# Reading an antibody interface on a bacterial ferredoxin, one edit at a time

What is the target? It is a ferredoxin from Gammaproteobacteria, 68 residues in the stretch used here. Ferredoxins are small iron-sulfur proteins that carry electrons.

Target sequence: MAEFYVEINAQANGDHLVHNAACSLLPAKDGIRYLGSIASCASAVKKAAESFRQVNGCPQCATSCHIA

Where does the antibody sit? The site combines a helical stretch, from Cys41 to Ser51, with a neighbouring strand, Gln54 to Asn56, and the loop from Thr63 to Ala68 near the chain's end. Much of it is small or apolar: Ala39, Ala42, Val45, Ile67. Charge comes from Asp15, Lys46, Glu50 and Arg53, and Ser40 and Ser64 add small polar groups.

The binder is an antibody Fv, a VH paired with a VL, each numbered sequentially from its own first residue.

Starting design: VH: EVQLVESGGGLVQPDGSLRLSCAVSGYSIISSYFMNWIRQTPGKGLEWVASVYDGDETDYNPSVKGRITISRDGSKNTFYLQMNSLRAEDTAVYYCAKLRVGKSGFYFDVWGQGTLVTVSS VL: DIQLTQSPSSLSASVGDRVTITCRASKSVSAIYVNYLNWYQQKPGRAPKLLIYAASRLQSGVPSRFSGSGSGTDFTLTISSLQPEDFATYYCQQADIEPWTFGQGTKVEIK

Predicted complex (target, then binder):
């Protein structure tokens, strides 16, 4: 289990990135939304998709859930 | 280029055991992975069997739970499927398949060529 | 479990025909923004190949004659002008709820 967050503001390409709590690229607290304690980035991305039309895993901390 | 190669299939008697391997090239499985076994029975189609993903977390189809174990050896860049108490209905081609997630995608994007398991007396 | 039922189970068609295959789920496989329904093509002796994901999104490298539509419980794969290389078996697959499940397949044969 890990703590996951999604960026509230989209990246330039429209992606709202999903990060684990330890990610060095995690934005400041007011720019992210807590998703929960979740077993995989795949489940975290599905959870984030309840709030945003375009989500992606962070290319650094959620590589298996990132599509370029 | 990611490639998956299954091995270890063959003929086995009922109630026997067999371990399948999925060798991975073009992708390191040490820190980030979501690997699956999917089987295809003649005439019945495709069935998801098991997953292993980050932190060696596992999920199983209820139809095989308790008899089948998925695992990873990061030092060999290989996934395994240990199958015990085999039955005739376990006869299938077994594929390993990589799950891809992102940009509204949730699908199996890379598959091996499969390895045949035949359970017969 | 979510059961997926494809129609028809098999069909015969000629090159140039428009082909439509349906997939009906026993429960909705749709979230607010995403339909977790995929389509795969499989040729004999080969592994399945992804064609369509999220019900309607074309995978990279797949010809534009393939398209998908639908939401909730009812989904369609369409081949607008059948080509010789399209004679294969087609499977729908849901990725919403474990165990992830596949339809029984639709075999497309040359007439």
């Amino acid at each position: 289990m890990a703590e996951f967050y999604v960026e509230i503001n989209a990246q330039a390409n429209g992606d709202h990135l999903v990060h684990n709590a330890a990610c060095s690229l995690l934005p400041a607290k007011d720019g992210i939304r807590y998703l929960g304690s979740i077993a995989s980035c795949a489940s975290a991305v599905k959870k984030a998709a309840e709030s945003f039309r375009q989500v992606n895993g962070c290319p650094q901390c959620a590589t298996s859930c990132h599509i370029a | 280029e990611v490639q998956l190669v299954e091995s270890g299939g063959g003929l086995v008697q009922p109630d026997g055991s067999l371990r399948l391997s999925c060798a991975v090239s073009g992708y390191s499985i040490i820190s980030s992975y979501f690997m699956n076994w999917i089987r295809q029975t003649p005439g019945k189609g495709l069935e998801w069997v098991a997953s292993v993903y980050d932190g060696d977390e596992t999920d199983y189809n209820p139809s095989v739970k308790g008899r089948i174990t998925i695992s990873r050896d990061g030092s060999k860049n290989t996934f395994y499927l240990q199958m015990n108490s085999l039955r005739a209905e376990d006869t299938a081609v077994y594929y390993c398949a990589k799950l891809r997630v992102g940009k509204s995608g949730f699908y199996f994007d890379v598959w091996g060529q499969g390895t045949l398991v035949t359970v017969s007396s | 479990d979510i059961q997926l039922t494809q129609s028809p189970s098999s069909l015969s068609a000629s090159v140039g025909d428009r082909v439509t295959i349906t997939c009906r789920a026993s429960k909705s496989v749709s979230a607010i923004y995403v339909n977790y329904l995929n389509w795969y093509q499989q040729k004999p002796g080969r592994a399945p190949k992804l064609l369509i994901y999220a019900a309607s999104r074309l995978q990279s490298g797949v010809p534009s004659r393939f398209s998908g539509s639908g939401s909730g419980t009812d989904f369609t794969l369409t081949i607008s002008s059948l080509q010789p290389e399209d004679f294969a078996t087609y499977y729908c697959q849901q990725a919403d709820i474990e165990p992830w499940t596949f339809g029984q397949g639709t075999k497309v044969e040359i007439k």

Everything below, structures and verdicts on binding alike, comes from computed prediction; nothing has been measured. Each step edits the incumbent, the best design so far, and the starting design is the first to hold that place.

## VH K103S

Lys103 lies in CDR-H3. What happens when this long, charged side chain becomes a short serine?

The edit is far inferior by the score, and the incumbent stays. Lys103 forms a salt bridge with the target's Asp15, packs against Ile67 and pairs backbone to backbone with Val55. With Ser103 the model finds no placement it trusts. Serine has no charge to offer Asp15, which probably matters here.

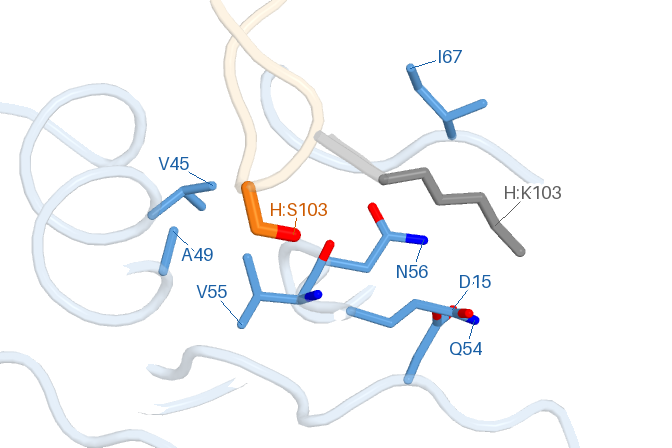
K103S in VH, modelled onto the earlier design's pose, with the old side chain gray, the new one orange and target residues including Asp15, Val55 and Ile67 blue. In every panel, a dashed line is a polar contact in that particular model; some don't hold up in repeat predictions, and the text doesn't count them.

## VH F34N with VL Y36F

Now two edits arrive together: Phe34 in CDR-H1 becomes asparagine, and Tyr36 in CDR-L1 loses its hydroxyl to become phenylalanine. Can the interface take both?

The pair is predicted to bind far worse, so neither edit is kept. Phe34 had packed against Ala42 and Tyr36 against Lys46, both on the target; afterwards neither new residue has a reliable position. Swapping an aromatic ring for a small polar group may cost contact at Ala42, but the step can't say which edit does the harm.

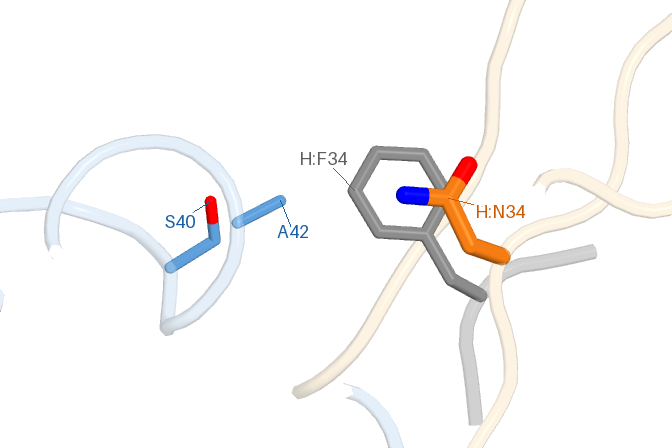
F34N in VH, drawn with the target's Ser40 and Ala42.

## VL Y33D

Tyr33 is in CDR-L1. Would an aspartate serve in its place?

A large predicted loss follows, and the incumbent is unchanged. Tyr33 lies against a run of four target residues, Glu50, Ser51, Phe52 and Arg53. Asp33 has no dependable pose to compare. Aspartate gives up the aromatic surface that could cover Phe52, and its negative charge is likely unwelcome beside Glu50.

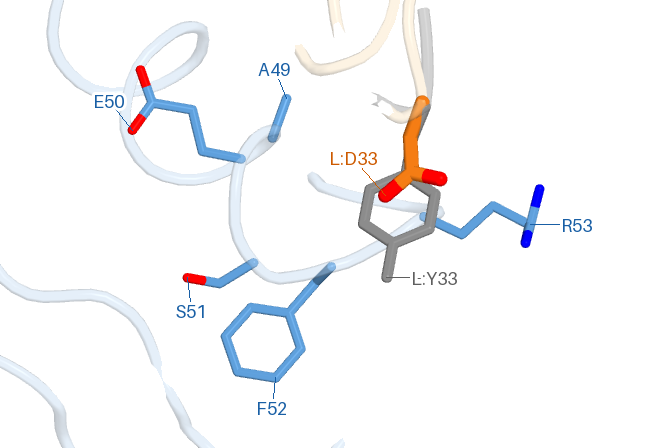
Y33D in VL, modelled onto the earlier design's pose, with the target's Glu50, Ser51, Phe52 and Arg53 among the residues drawn.

## VH D54K with VL Y33H

Suppose the same tyrosine becomes histidine, which keeps a ring, while Asp54 in CDR-H2 becomes lysine, reversing its charge. Does the ring rescue the position?

The modelled interface deteriorates badly, and both edits are dropped. Asp54 had made only slight contact with the target's Ala39 and Ser64, whereas Tyr33 had its broad contact from Glu50 to Arg53. Neither replacement is placed with confidence. Histidine's ring is smaller and more polar than tyrosine's, a possible handicap, but D54K may share the blame.

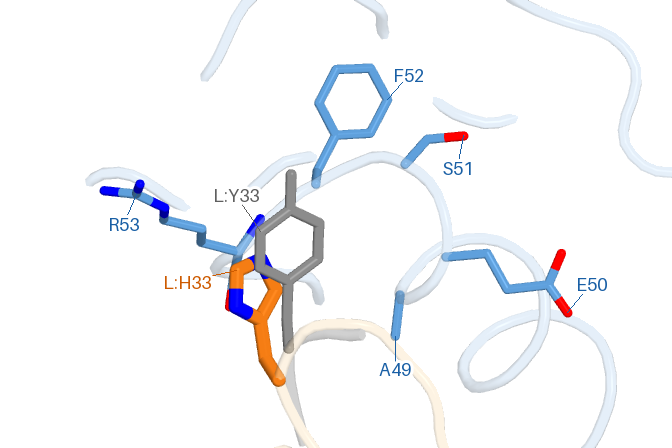
Y33H in VL, drawn with target residues including Glu50, Phe52 and Arg53.

## VH F34N with VL A31K

F34N returns, this time beside a new lysine at position 31 of CDR-L1. Does the company it keeps make a difference?

This pair is superior by the score and becomes the incumbent. Asn34 gives up Phe34's packing on Ala42, and its side chain now hydrogen-bonds to the backbone of the target's Ser64. Lys31, where alanine had no steady contact, just grazes Glu50, an opposite charge. Both changes look favorable, but they came together and can't be ranked.

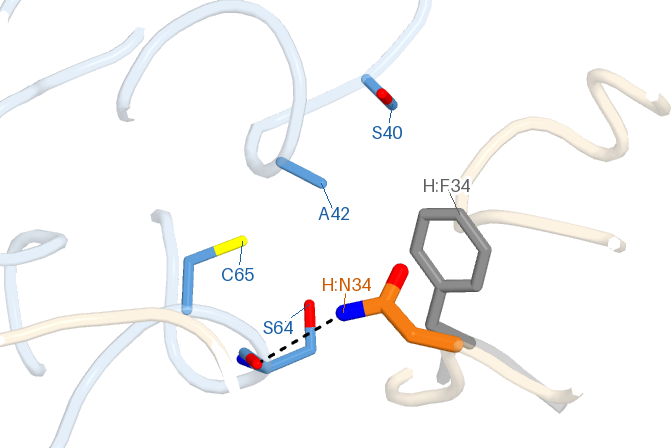
F34N in VH, drawn with the target's Ser40, Ala42, Ser64 and Cys65.

## VH E57F

Position 57, in CDR-H2, holds a glutamate. What if it becomes a large, apolar phenylalanine?

The edit is predicted to bind better, and it is carried forward. Glu57 had packed on the target's Ala39; Phe57 touches Ala39 and Met1 only lightly, while VH Tyr53 now packs on Ala39. Other contacts disappear, including Asn34's hydrogen bond to Ser64. An apolar side chain probably suits Ala39 and Met1 better than a charged one, though the contact list alone doesn't make the case.

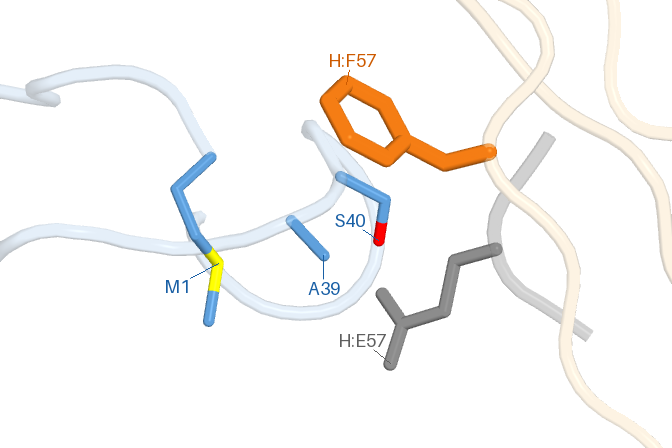
E57F in VH, drawn with the target's Met1, Ala39 and Ser40.

## VH G105L and Y107F with VL Y36F

Three edits come at once: Gly105 to leucine and Tyr107 to phenylalanine in CDR-H3, and Y36F again in CDR-L1. Does this more apolar set help?

It does: the trio brings a predicted gain and becomes the incumbent. Leu105 packs on the target's Ile67, where glycine had no steady contact. Phe36 stays on Lys46 as Tyr36 did, and position 107 has no steady contact before or after. Lys103 also gains contacts with Gln54 and Asn56. Apolar leucine against Ile67 is a sensible match, but the gain belongs to the set.

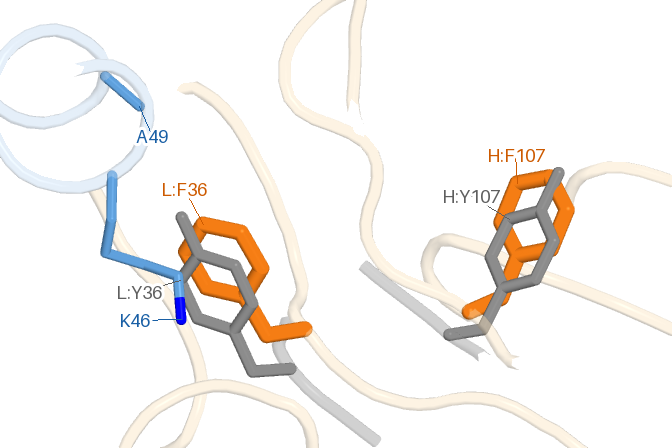
Y36F in VL and Y107F in VH, drawn with the target's Lys46 and Ala49.

## VH K103G

Back to Lys103. What if the side chain is removed altogether?

The result is far inferior by the score, and the lysine stays. The salt bridge to Asp15 vanishes, along with the packing on Gln54, Asn56 and Ile67 and the backbone bonds to Val55 and Asn56. Gly103 manages one backbone pairing with Cys65. As with serine, the likely cost is the long, positive side chain.

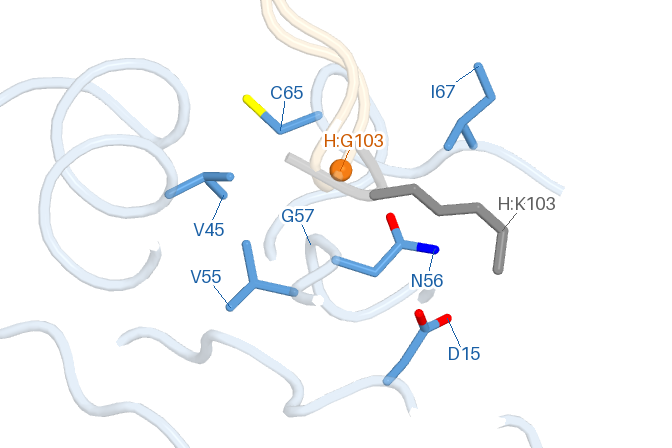
K103G in VH, drawn with target residues including Asp15, Val55, Asn56 and Ile67.

## VH S32Q

Ser32 sits in CDR-H1. Can a longer polar side chain, glutamine, improve on it?

Yes, and by a wide margin: the edit is predicted to bind far better and becomes the incumbent. Curiously, Ser32's hydrogen bonds to Thr63 and Ser64 give way to faint contact with the same two residues. Its neighbours gain instead: Tyr33's backbone and Asn34's side chain each hydrogen-bond to Ser64, and Tyr53 packs on Ala42. These shifts may contribute, but they don't clearly explain so large a gain.

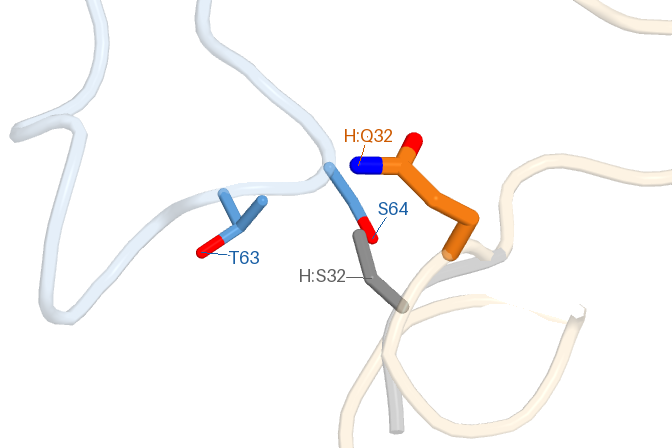
S32Q in VH, drawn with the target's Thr63 and Ser64.

## VH F57I with VL Y33Q

Here Phe57 becomes isoleucine, still apolar, and VL Tyr33 becomes glutamine, polar and without a ring. Is either substitute good enough?

Together they bring a large predicted loss, and the incumbent holds. Ile57 still packs on Ala39. Gln33 keeps Arg53 but loses Phe52, and VH Asp54 lets go of Ser40 and Cys41 while bonding to Ser64. The missing aromatic ring beside Phe52 is a plausible cause, though F57I is not cleared.

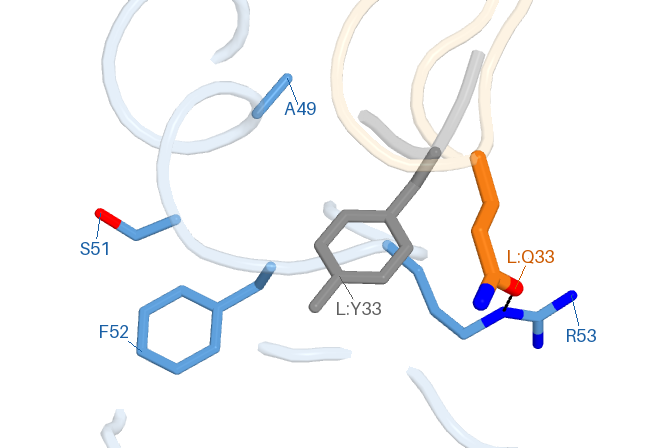
Y33Q in VL, drawn with the target's Ala49, Ser51, Phe52 and Arg53.

## VH N34L

Leucine is close to asparagine in size but apolar. Can it stand in at position 34?

The modelled interface deteriorates sharply, so Asn34 remains. Leu34 packs on Ser64 but can't make the side-chain hydrogen bond that Asn34 made to that residue's backbone. In CDR-H3, Val101 loses its backbone pairing with His66 and Lys103 its contacts with Asn56. Losing the polar group is the simplest likely reason.

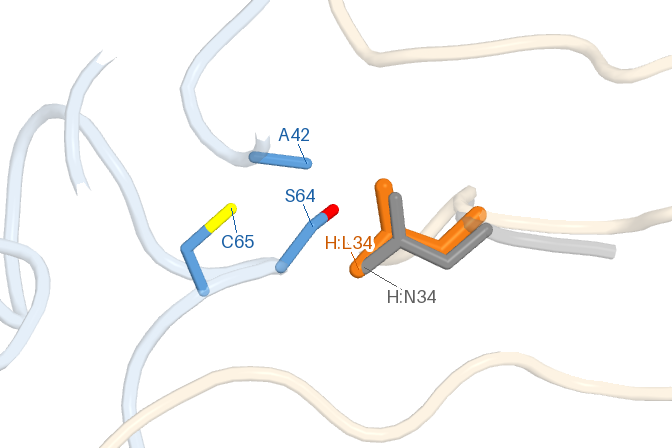
N34L in VH, drawn with the target's Ala42, Ser64 and Cys65.

## VH F106M

Phe106 is in CDR-H3. Would methionine, apolar and flexible, fill the same place?

It is predicted to bind far worse and is not adopted. Phe106 packs on Ala42, Val45 and Lys46; Met106 keeps the first and last but loses Val45. Elsewhere Gln32 gains contact with Thr63, while Asp54 loses some of its hold on Ser40 and Cys41. A flat, rigid aromatic ring probably suits this helical surface better.

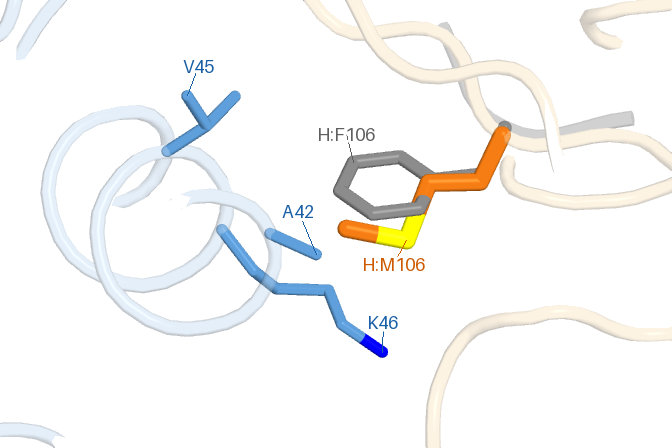
F106M in VH, drawn with the target's Ala42, Val45 and Lys46.

## VH D54P, F57S and S104R

Three VH edits land together: Asp54 to proline and Phe57 to serine in CDR-H2, and Ser104 to arginine in CDR-H3. How much change can the two loops absorb?

Not this much: the set is far inferior by the score, and the incumbent stays. Asp54 had held Ser40 and Cys41, Phe57 had packed on Ala39, and Ser104 had hydrogen-bonded to Val55. None of the replacements is confidently placed. Proline lacks aspartate's charged, hydrogen-bonding side chain, a likely cost, but no single edit can be blamed.

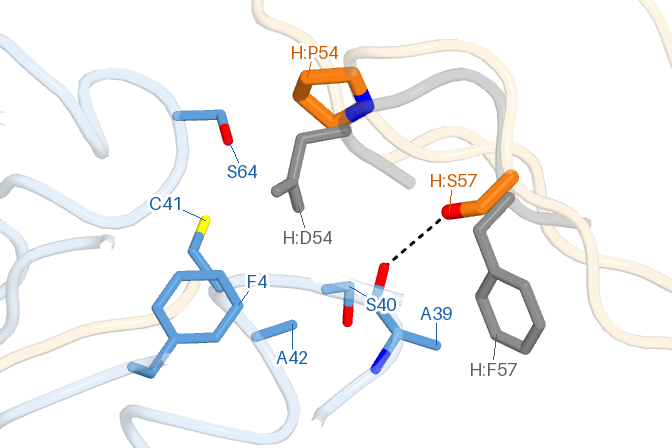
D54P and F57S in VH, drawn with target residues including Ala39, Ser40 and Cys41.

## VH S31N

Ser31, in CDR-H1, becomes asparagine, another polar residue. Does the interface notice?

Hardly: the two designs are level by the score, and the incumbent keeps its serine. Before and after, the backbone of residue 31 hydrogen-bonds to the target's Ser64. Since the backbone makes that contact, a modest change of side chain may matter little.

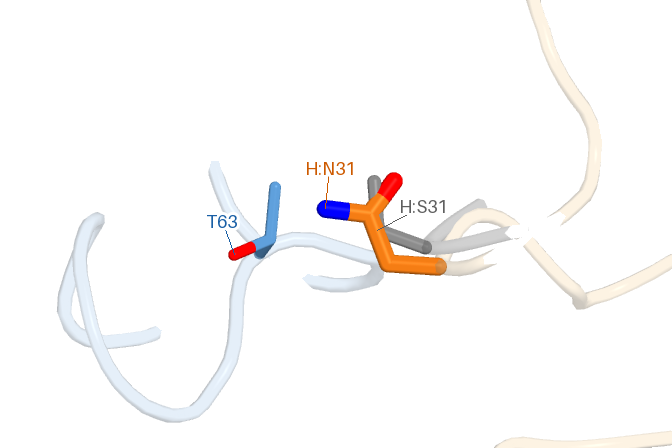
S31N in VH, drawn with the target's Thr63.

## VH Y33R and D54N with VL A95F

Three sites change: Tyr33 in CDR-H1 to arginine, Asp54 in CDR-H2 to asparagine, and Ala95 in CDR-L3 to phenylalanine. Can new contacts pay for old ones?

Apparently not; the trio is predicted to bind far worse and is set aside. Asn54 gains several contacts around Cys61, Ala62 and Ser64 but leaves Ser40 and Cys41. Arg33 barely meets Ser64, and Phe95 loses the backbone hydrogen bond Ala95 made to Lys46. Phenylalanine's bulk may disturb that spot, but the edits can't be separated.

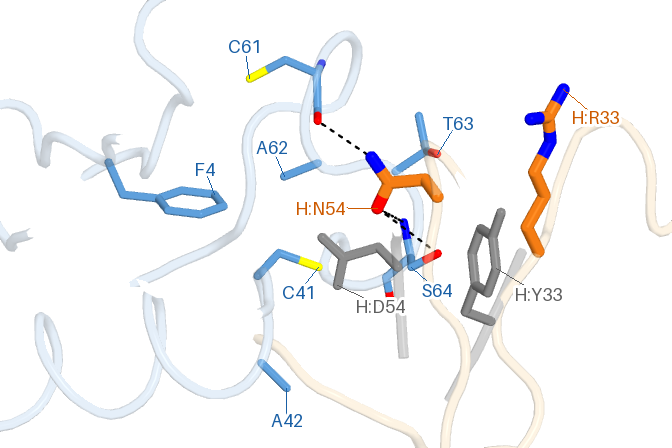
D54N and Y33R in VH, drawn with target residues including Cys41, Cys61, Ala62 and Ser64.

## VH N34Q

Glutamine carries the same amide as asparagine on a longer chain. Is the amide all that position 34 needs?

It seems not, as the edit brings a large predicted loss and Asn34 stays. Gln34 only brushes Ser64, without Asn34's hydrogen bond to its backbone. Tyr33's backbone bond to Ser64 goes too, while Gln32 gains contact with Thr63. The extra length is the likely problem.

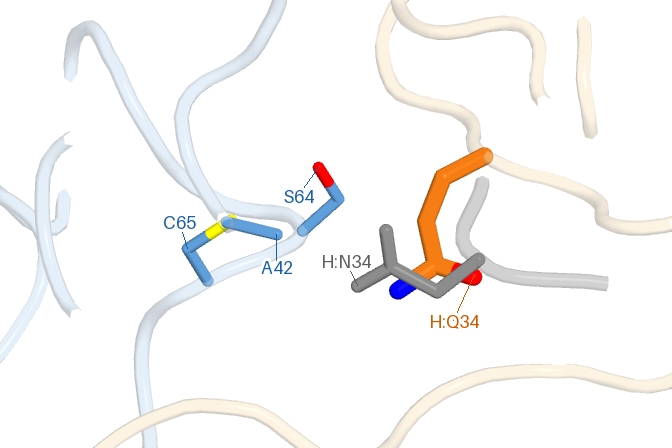
N34Q in VH, drawn with the target's Ala42, Ser64 and Cys65.

## VH D54G

Finally for CDR-H2, Asp54 is cut back to glycine, with nothing else altered. How much does that side chain matter?

A great deal, it appears: the modelled interface becomes far worse, and the incumbent stands. Gly54 loses the packing on Ser40 and Cys41 and the hydrogen bond to Cys41's backbone, keeping a trace of Ala39. Tyr33 and Asn34 also lose their bonds to Ser64. Glycine simply has no side chain to make Asp54's contacts.

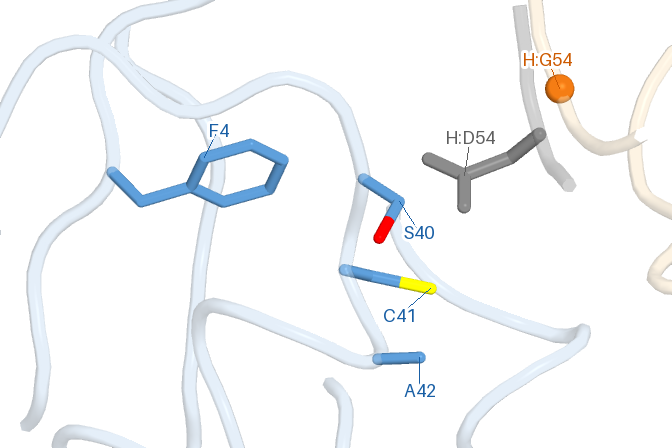
D54G in VH, drawn with the target's Phe4, Ser40, Cys41 and Ala42.

## The design that remains

Which design is best overall? It is the incumbent set by S32Q. Relative to the start it carries S32Q, F34N, E57F, G105L and Y107F in VH, and A31K and Y36F in VL, and it is far superior by the score.

Final design: VH: EVQLVESGGGLVQPDGSLRLSCAVSGYSIISQYNMNWIRQTPGKGLEWVASVYDGDFTDYNPSVKGRITISRDGSKNTFYLQMNSLRAEDTAVYYCAKLRVGKSLFFFDVWGQGTLVTVSS VL: DIQLTQSPSSLSASVGDRVTITCRASKSVSKIYVNFLNWYQQKPGRAPKLLIYAASRLQSGVPSRFSGSGSGTDFTLTISSLQPEDFATYYCQQADIEPWTFGQGTKVEIK

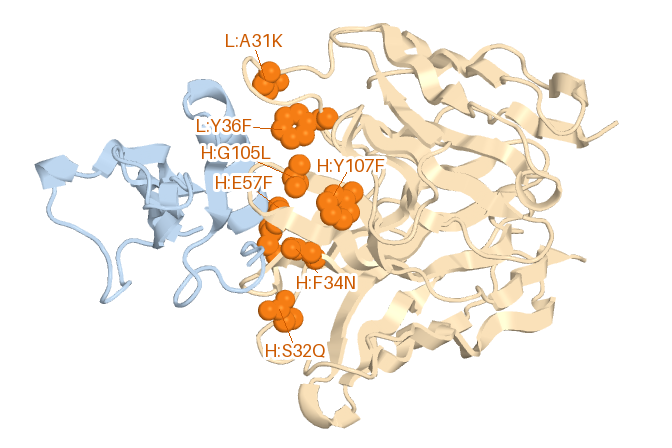
The whole final complex, with the target pale blue, the binder pale orange and the side chains that differ from the start shown as orange spheres.

## What this target wants from a binder

Where do the predictions place the weight? Most firmly on VH. Position 103 favors lysine, long and positive, reaching Asp15 and the strand beside it; serine and glycine both fail there. Position 106 favors phenylalanine against Ala42, Val45 and Lys46, and methionine falls short.

At position 54, aspartate is favored for its hold on Ser40 and Cys41. Glycine alone is enough to lose it, while lysine, proline and asparagine failed only in company. In the current setting, position 34 favors asparagine, compact and polar, near Ser64: leucine lacks the polar group and glutamine is longer. Yet F34N failed beside Y36F in the starting design, so context matters.

Position 32 strongly favors glutamine over serine, for reasons the contacts leave open. Position 57 favors phenylalanine over glutamate near Ala39; isoleucine and serine were tried only alongside other edits. Position 31 accepts serine or asparagine.

On VL, position 33 favors tyrosine along Glu50 to Arg53. Aspartate fails alone, and histidine and glutamine fail in mixed sets. Lys31 near Glu50, Phe36 on Lys46 and VH Leu105 on Ile67 all arrived in winning groups, so their separate worth is unproven.

What should be avoided? The predictions speak against shortening Lys103, removing Asp54's side chain, and putting a negative charge at VL 33. They also caution against counting contacts: Asn54 came with several new ones in a set that still lost, and Gln32 brought a large predicted gain while touching the target only lightly.